# Fitting a minibinder to a cellobiose-specific IIA component

A helical protein surface that mixes hydrocarbon with polar and charged groups poses a problem of matching: a partner must cover the greasy parts without stranding polar groups away from water. Here the surface belongs to the cellobiose-specific IIA component of a Bacillota phosphotransferase system, and the partner is a 93-residue minibinder. All structures and binding changes described are computed predictions, not measurements.

Target: MEEMELICFQIISSVGEAKSCYVKAMEAARNRNFELAEKLISQGDDLCLEGHKIHGKLIQKEASGERVDMNLLLVHSEDQLVGAEIVKIMVLEILQVYQQLDDK

Starting binder: SEELERKVEEMKEAIKEIEELFEKGTSPEDLLEIVLDIAKEFDVKDSLIRGFKDYYDKVKSITDDPADHFEAFQIFLKVVLILLKEEVDEENQ

The binder presents its third and fourth helices to a nonpolar patch formed by the target's Leu6, Phe9, Leu72 and Leu73, bordered by Glu5, Ser13, Glu17 and His76. Each mutant is made from, and compared with, the best design so far, called the working design.

## L48K/F52M

Relative to the working design, L48K/F52M makes a far poorer predicted binder. Leu48 and Phe52, on the binder's third helix, both lie against the target's Phe9, and the mutant has no reliable docked structure. Bringing a charge to this nonpolar patch while removing a ring is plausibly costly, though the two effects cannot be separated.

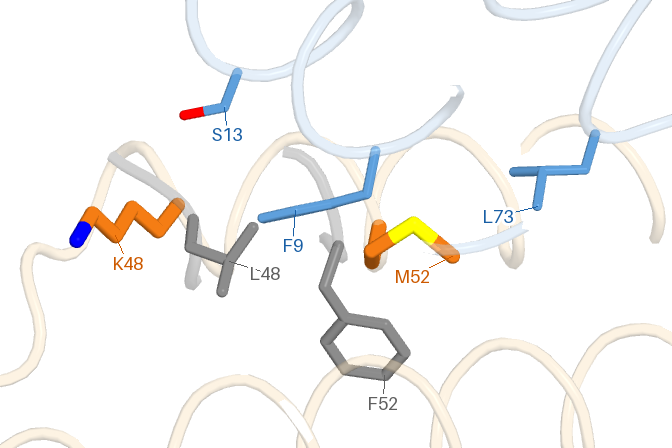
L48K/F52M near the target's Phe9, Ser13 and Leu73, with old side chains in gray, new ones in orange and target residues in blue. Throughout, dashed lines are the polar contacts of just the one model drawn; the description keeps to bonds found in a majority of the models.

## R50Y/V59S

The R50Y/V59S change seems to hurt predicted binding. On the third helix, Arg50 only grazes the target's Glu17, and Val59 its Leu72, yet the mutant cannot be placed with confidence. Such light contacts explain little, although a favorable charge or some nonpolar support may be lost.

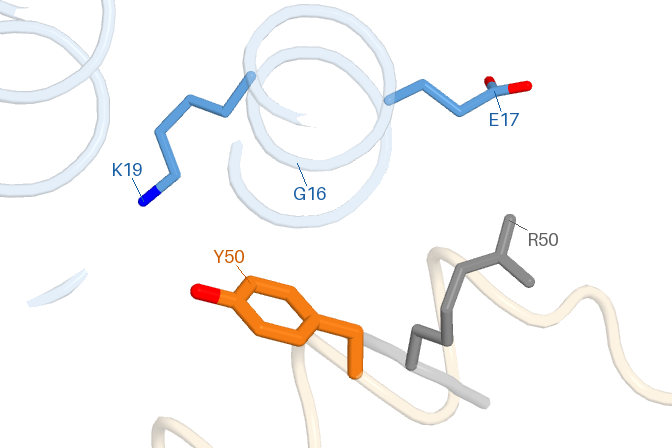
R50Y near the target's Gly16, Glu17 and Lys19.

## L48M

With L48M in place, the binder is predicted to hold the target more tightly. Methionine keeps leucine's contact with the target's Phe9, and the binder's Phe76 now reaches that ring too. An unbranched, flexible chain may let the nonpolar groups settle together more closely. L48M enters the working design.

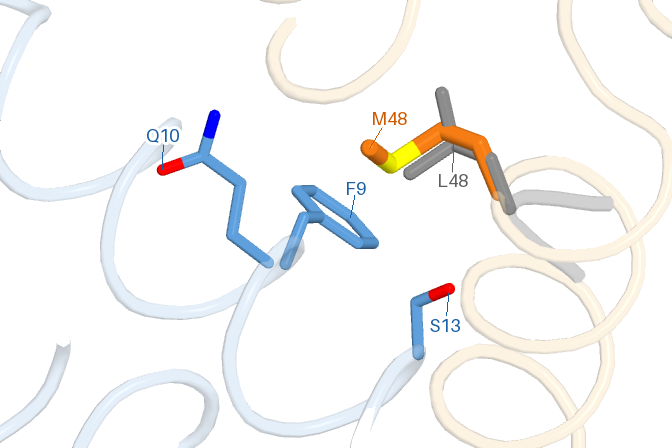
L48M near the target's Phe9, Gln10 and Ser13.

## K58L/L83N

K58L/L83N appears to impair modelled binding severely. The binder's Lys58 lies along the target's Leu72 and His76, while Leu83, on the fourth helix, covers the target's Leu6. No dependable complex emerges for the mutant. Leucine may lack the reach of lysine, and asparagine is a poor partner for hydrocarbon; either could be responsible.

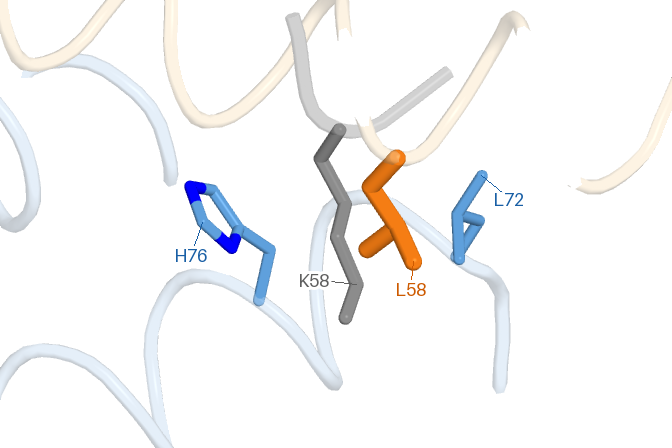
K58L near the target's Leu72 and His76.

## S47W/G51A

If you make S47W/G51A, predicted binding goes up. On the third helix, Ser47 hydrogen-bonds to the target's Ser13 and Glu17; tryptophan gives up those bonds and spreads over Phe9, Gln10 and Ser13. Gly51 scarcely meets the target's Phe9 and Ile12, whereas alanine's methyl group rests against both.

The neighbors adjust. The binder's Asp54 gains contact with the target's Ile12, its Phe52 and Phe76 leave Phe9, and its Tyr55 leaves His76. Added nonpolar burial, perhaps with alanine's preference for helices, seems to outweigh the losses. Both mutations are kept, and the credit belongs to the pair.

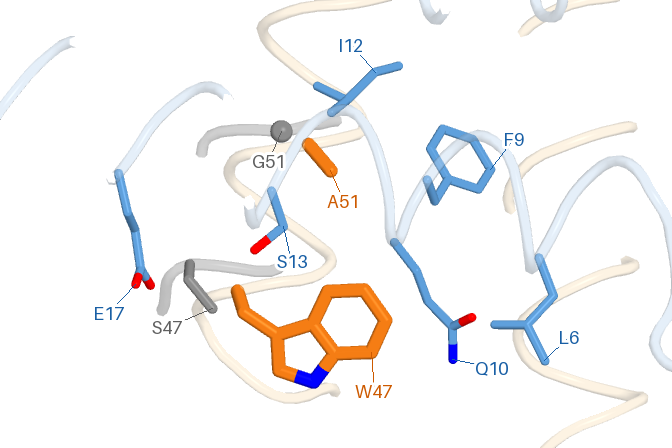
S47W/G51A near the target's Leu6, Phe9, Gln10, Ile12, Ser13 and Glu17.

## D54S

Relative to the working design, D54S gives a roughly equivalent predicted binder. Asp54, on the third helix, touches the target's Ile12 and hydrogen-bonds to His76. Serine loses the first contact but bonds to the histidine through both side chain and backbone, which may compensate. Asp54 stays.

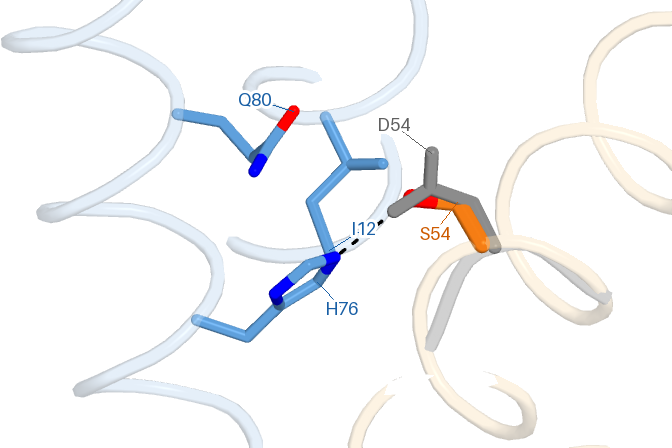
D54S near the target's Ile12, His76 and Gln80.

## F52R/V79R

The F52R/V79R change seems to hurt predicted binding badly. The binder's Phe52 now only brushes the target's Phe9, but Val79, on the fourth helix, nestles among Glu5, Leu6 and Phe9. The mutant has no convincing bound arrangement. Two long, charged side chains probably suit this largely nonpolar region poorly, even with a glutamate nearby.

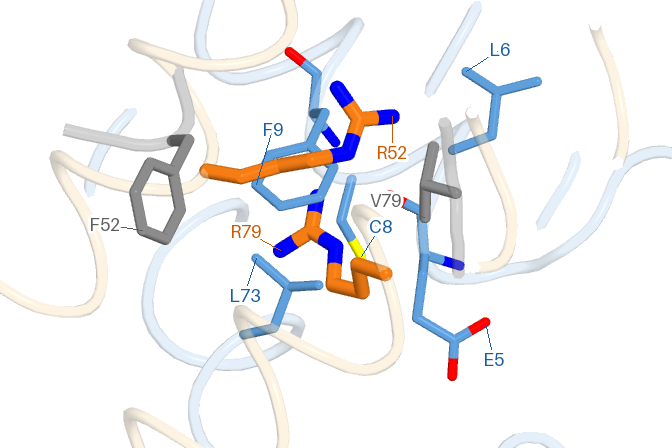
F52R/V79R laid onto the earlier design's pose, near the target's Glu5, Leu6, Cys8, Phe9 and Leu73.

## Y55L

With Y55L in place, the binder is expected to hold the target far more loosely. Tyr55, on the third helix, bridges the target's Phe9, Leu72 and Leu73, and with leucine the docking becomes uncertain. Since leucine is itself hydrophobic, the position seems to need the size and flat shape of a ring.

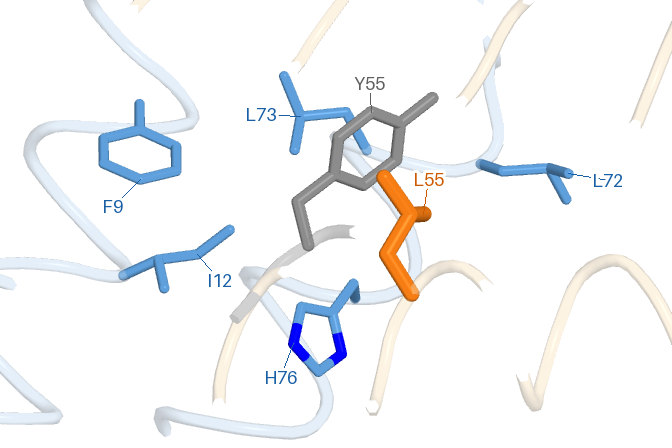
Y55L near the target's Phe9, Ile12, Leu72, Leu73 and His76.

## K58Y

K58Y appears to improve modelled binding. By now the binder's Lys58 forms a salt bridge with the target's Asp79, besides lying along Leu72 and His76. Tyrosine keeps the latter contacts and forfeits the bridge, while the binder's Val59 slips away from Leu72. A broad ring probably covers the leucine and histidine well enough to outweigh an exposed ion pair. K58Y is carried forward.

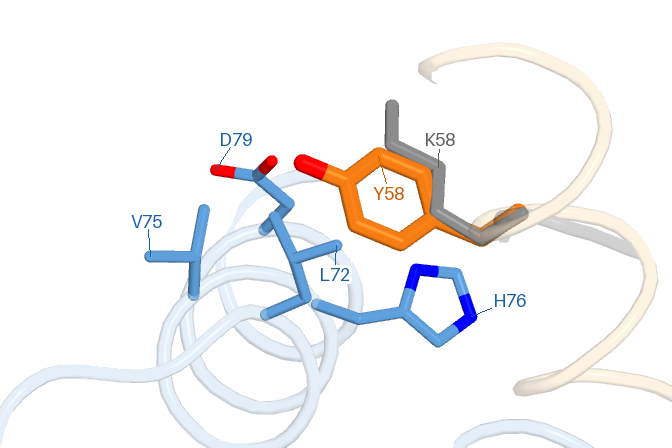
K58Y near the target's Leu72, Val75, His76 and Asp79.

## D54S in the presence of Tyr58

If you make D54S in this newer binder, predicted binding goes down. Serine again loses the target's Ile12 while hydrogen-bonding to His76, and the binder's Tyr58 gains contact with the target's Val75. These contacts do not explain why a previously neutral mutation now costs something; its effect seems to depend on its neighbors. Asp54 is retained.

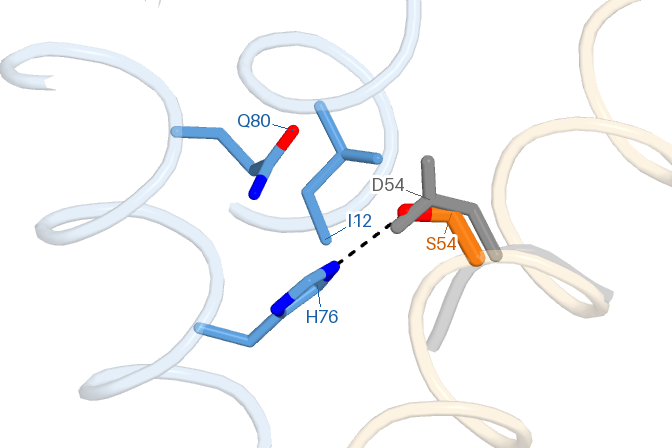
D54S near the target's Ile12, His76 and Gln80.

## V59W

Relative to the working design, V59W makes a much poorer predicted binder. Val59, on the third helix, has no lasting contact with the target, yet tryptophan leaves the complex without a reliable structure. Lost contacts cannot account for this. The bulky ring may crowd the binder's own helices or the target's nearby Leu72.

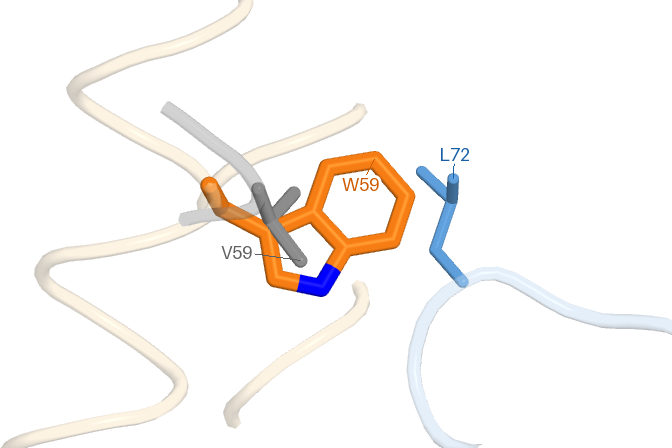
V59W near the target's Leu72.

## I75S/L81D

The I75S/L81D change seems to help predicted binding. Both positions lie on the fourth helix. Ile75 rests against the target's Glu5 and Phe9, whereas serine only skims these and Leu73; residue 81 makes no steady contact as leucine or aspartate. Meanwhile the binder's Lys78 gains a salt bridge to the target's Glu5. A small shift of the helix may favor that pairing, but neither mutation can be credited alone. Both are kept.

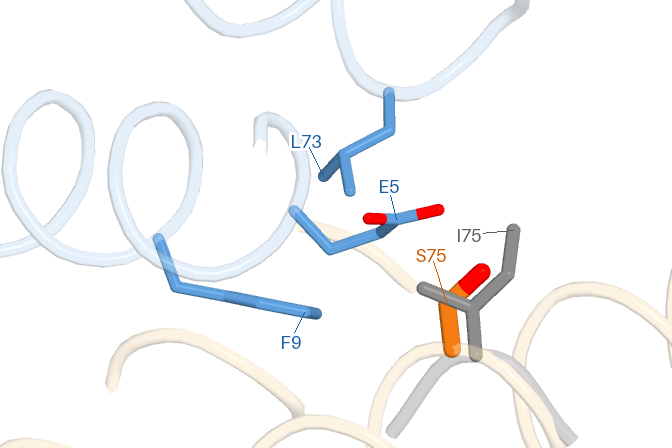
I75S near the target's Glu5, Phe9 and Leu73.

## D54L/Y55I/Y58S/K78Y

With D54L/Y55I/Y58S/K78Y in place, the binder is predicted to hold the target far more loosely. The set removes Asp54's hydrogen bond to the target's His76, Lys78's salt bridge to Glu5, and both rings over Leu72 and His76. Also gone is the bond that the binder's Tyr55 now makes to the backbone of the target's Leu73. No trustworthy complex remains, and the blame cannot be divided.

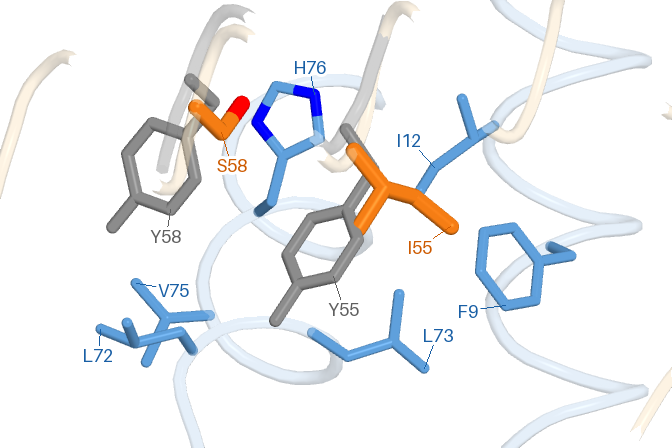
Y55I/Y58S laid onto the earlier design's pose, near the target's Phe9, Ile12, Leu72, Leu73, Val75 and His76.

## I34K

I34K appears to have little effect on modelled binding. The position lies on the binder's second helix, where neither side chain steadily touches the target, which probably explains why a charge is tolerated. Ile34 stays.

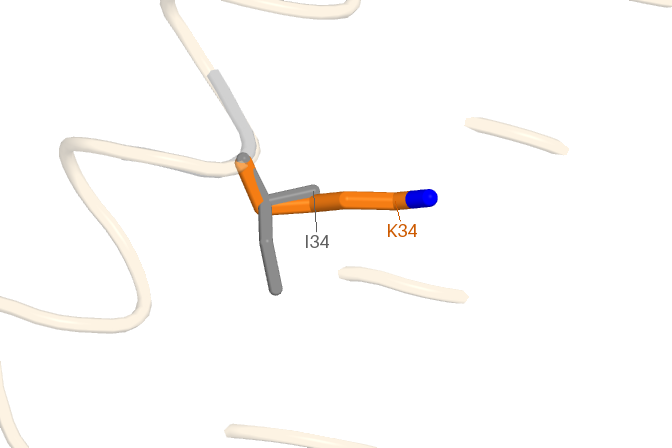
I34K, with no target residue close enough to be drawn.

## D46E

If you make D46E, predicted binding stays about where it is. This third-helix position keeps its negative charge, and neither acid makes a persistent contact with the target. Asp46 remains.

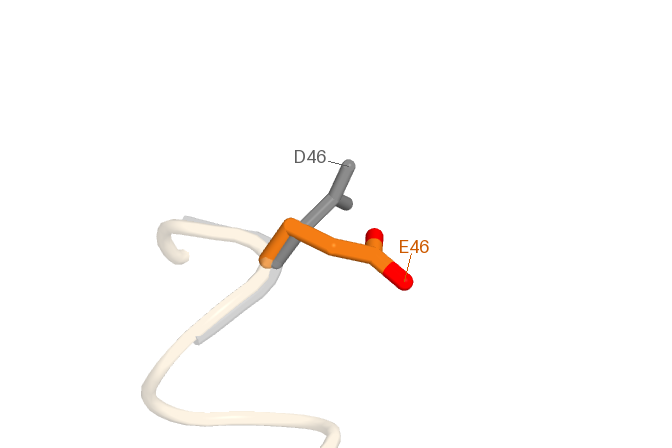
D46E, with no target residue close enough to be drawn.

## F22Y/Y55F/S75F/V88L

Relative to the working design, F22Y/Y55F/S75F/V88L makes a better predicted binder. Phe55 loses tyrosine's hydrogen bond to the backbone of the target's Leu73 but still meets Phe9, Leu72, Leu73 and His76. Where the binder's Ser75 made only glancing contact, phenylalanine lies against the target's Glu5, Phe9, Asn71 and Leu73. Binder positions 22 and 88, on the first and fourth helices, have no steady contact before or after. Filling the space at 75 is a plausible source of the gain, though no mutant isolates it. All four are carried forward.

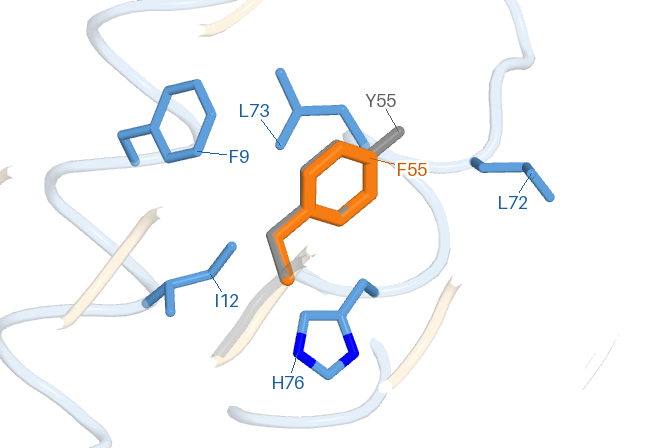
Y55F near the target's Phe9, Ile12, Leu72, Leu73 and His76.

## M48I/Y58A

The M48I/Y58A change seems to hurt predicted binding greatly. The binder's Met48 touches the target's Phe9, and Tyr58 covers Leu72 and His76; the mutant finds no secure placement. Alanine cannot span a ring's footprint, and branched isoleucine may fit less readily than methionine, so both may contribute.

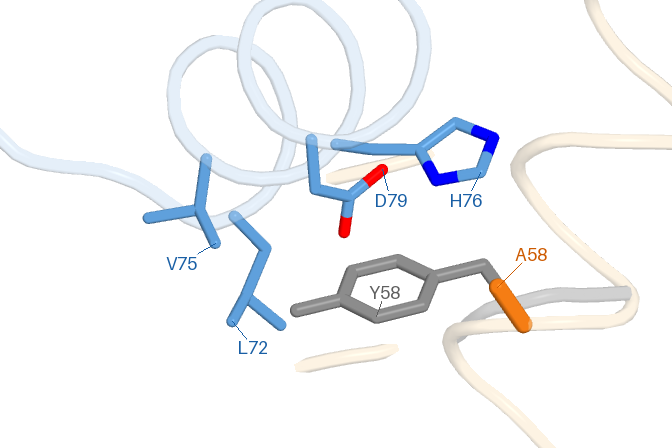
Y58A laid onto the earlier design's pose, near the target's Leu72, Val75, His76 and Asp79.

## Y58V/F75I

With Y58V/F75I in place, the binder is expected to hold the target much more loosely. Smaller, branched side chains replace the ring over the target's Leu72 and His76 and the ring among its Glu5, Phe9, Asn71 and Leu73, and the docking becomes unreliable. Earlier designs tolerated Ile75, which casts suspicion on Val58, although the surroundings have since changed.

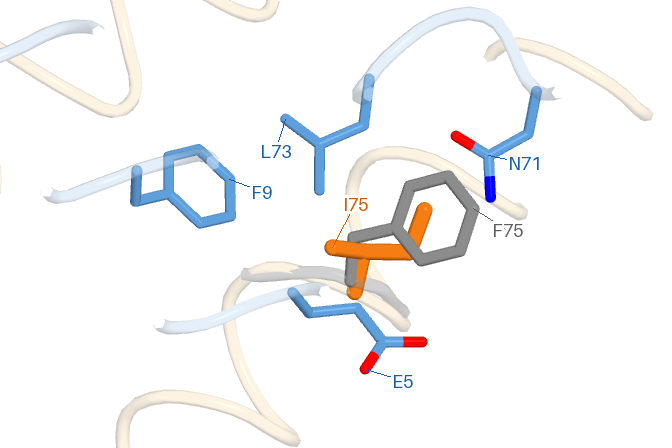
F75I laid onto the earlier design's pose, near the target's Glu5, Phe9, Asn71 and Leu73.

## The resulting design

The best design overall carries F22Y/S47W/L48M/G51A/Y55F/K58Y/S75F/L81D/V88L. It is predicted to bind far better than the starting sequence, with a confidently modelled interface.

Final binder: SEELERKVEEMKEAIKEIEELYEKGTSPEDLLEIVLDIAKEFDVKDWMIRAFKDFYDYVKSITDDPADHFEAFQFFLKVVDILLKEELDEENQ

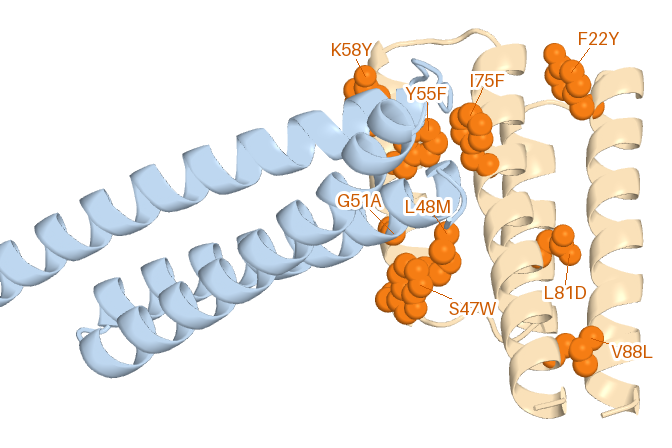
The whole final complex, with the target in pale blue, the binder in pale orange and side chains that differ from the start as orange spheres.

## What this target wants

The predictions favor a close nonpolar enclosure of the target's Phe9, built from flexible Met48, small Ala51, compact Val79 and the rings of Phe55 and Phe75. Binder position 55 has the clearest requirement: tyrosine and phenylalanine both serve, while leucine does not. A tyrosine at 58 is favored over the target's Leu72 and His76, even at the price of a salt bridge.

Around this center, the binder's Trp47 covers the target's Gln10 and Ser13, while Ile62, Ile82 and Leu83 meet its Leu72, Glu3 and Leu6 respectively. The favored polar contacts have specific partners, with the binder's Asp54 hydrogen-bonding to the target's His76 and its Lys78 pairing with Glu5.

The predictions disfavor shrinking the ring at binder position 55 and placing a bulky residue at 59. On the weaker evidence of combined mutations, they also argue against small or branched side chains at 58, and against positive charges at 48, 52 and 79, beside the target's Phe9.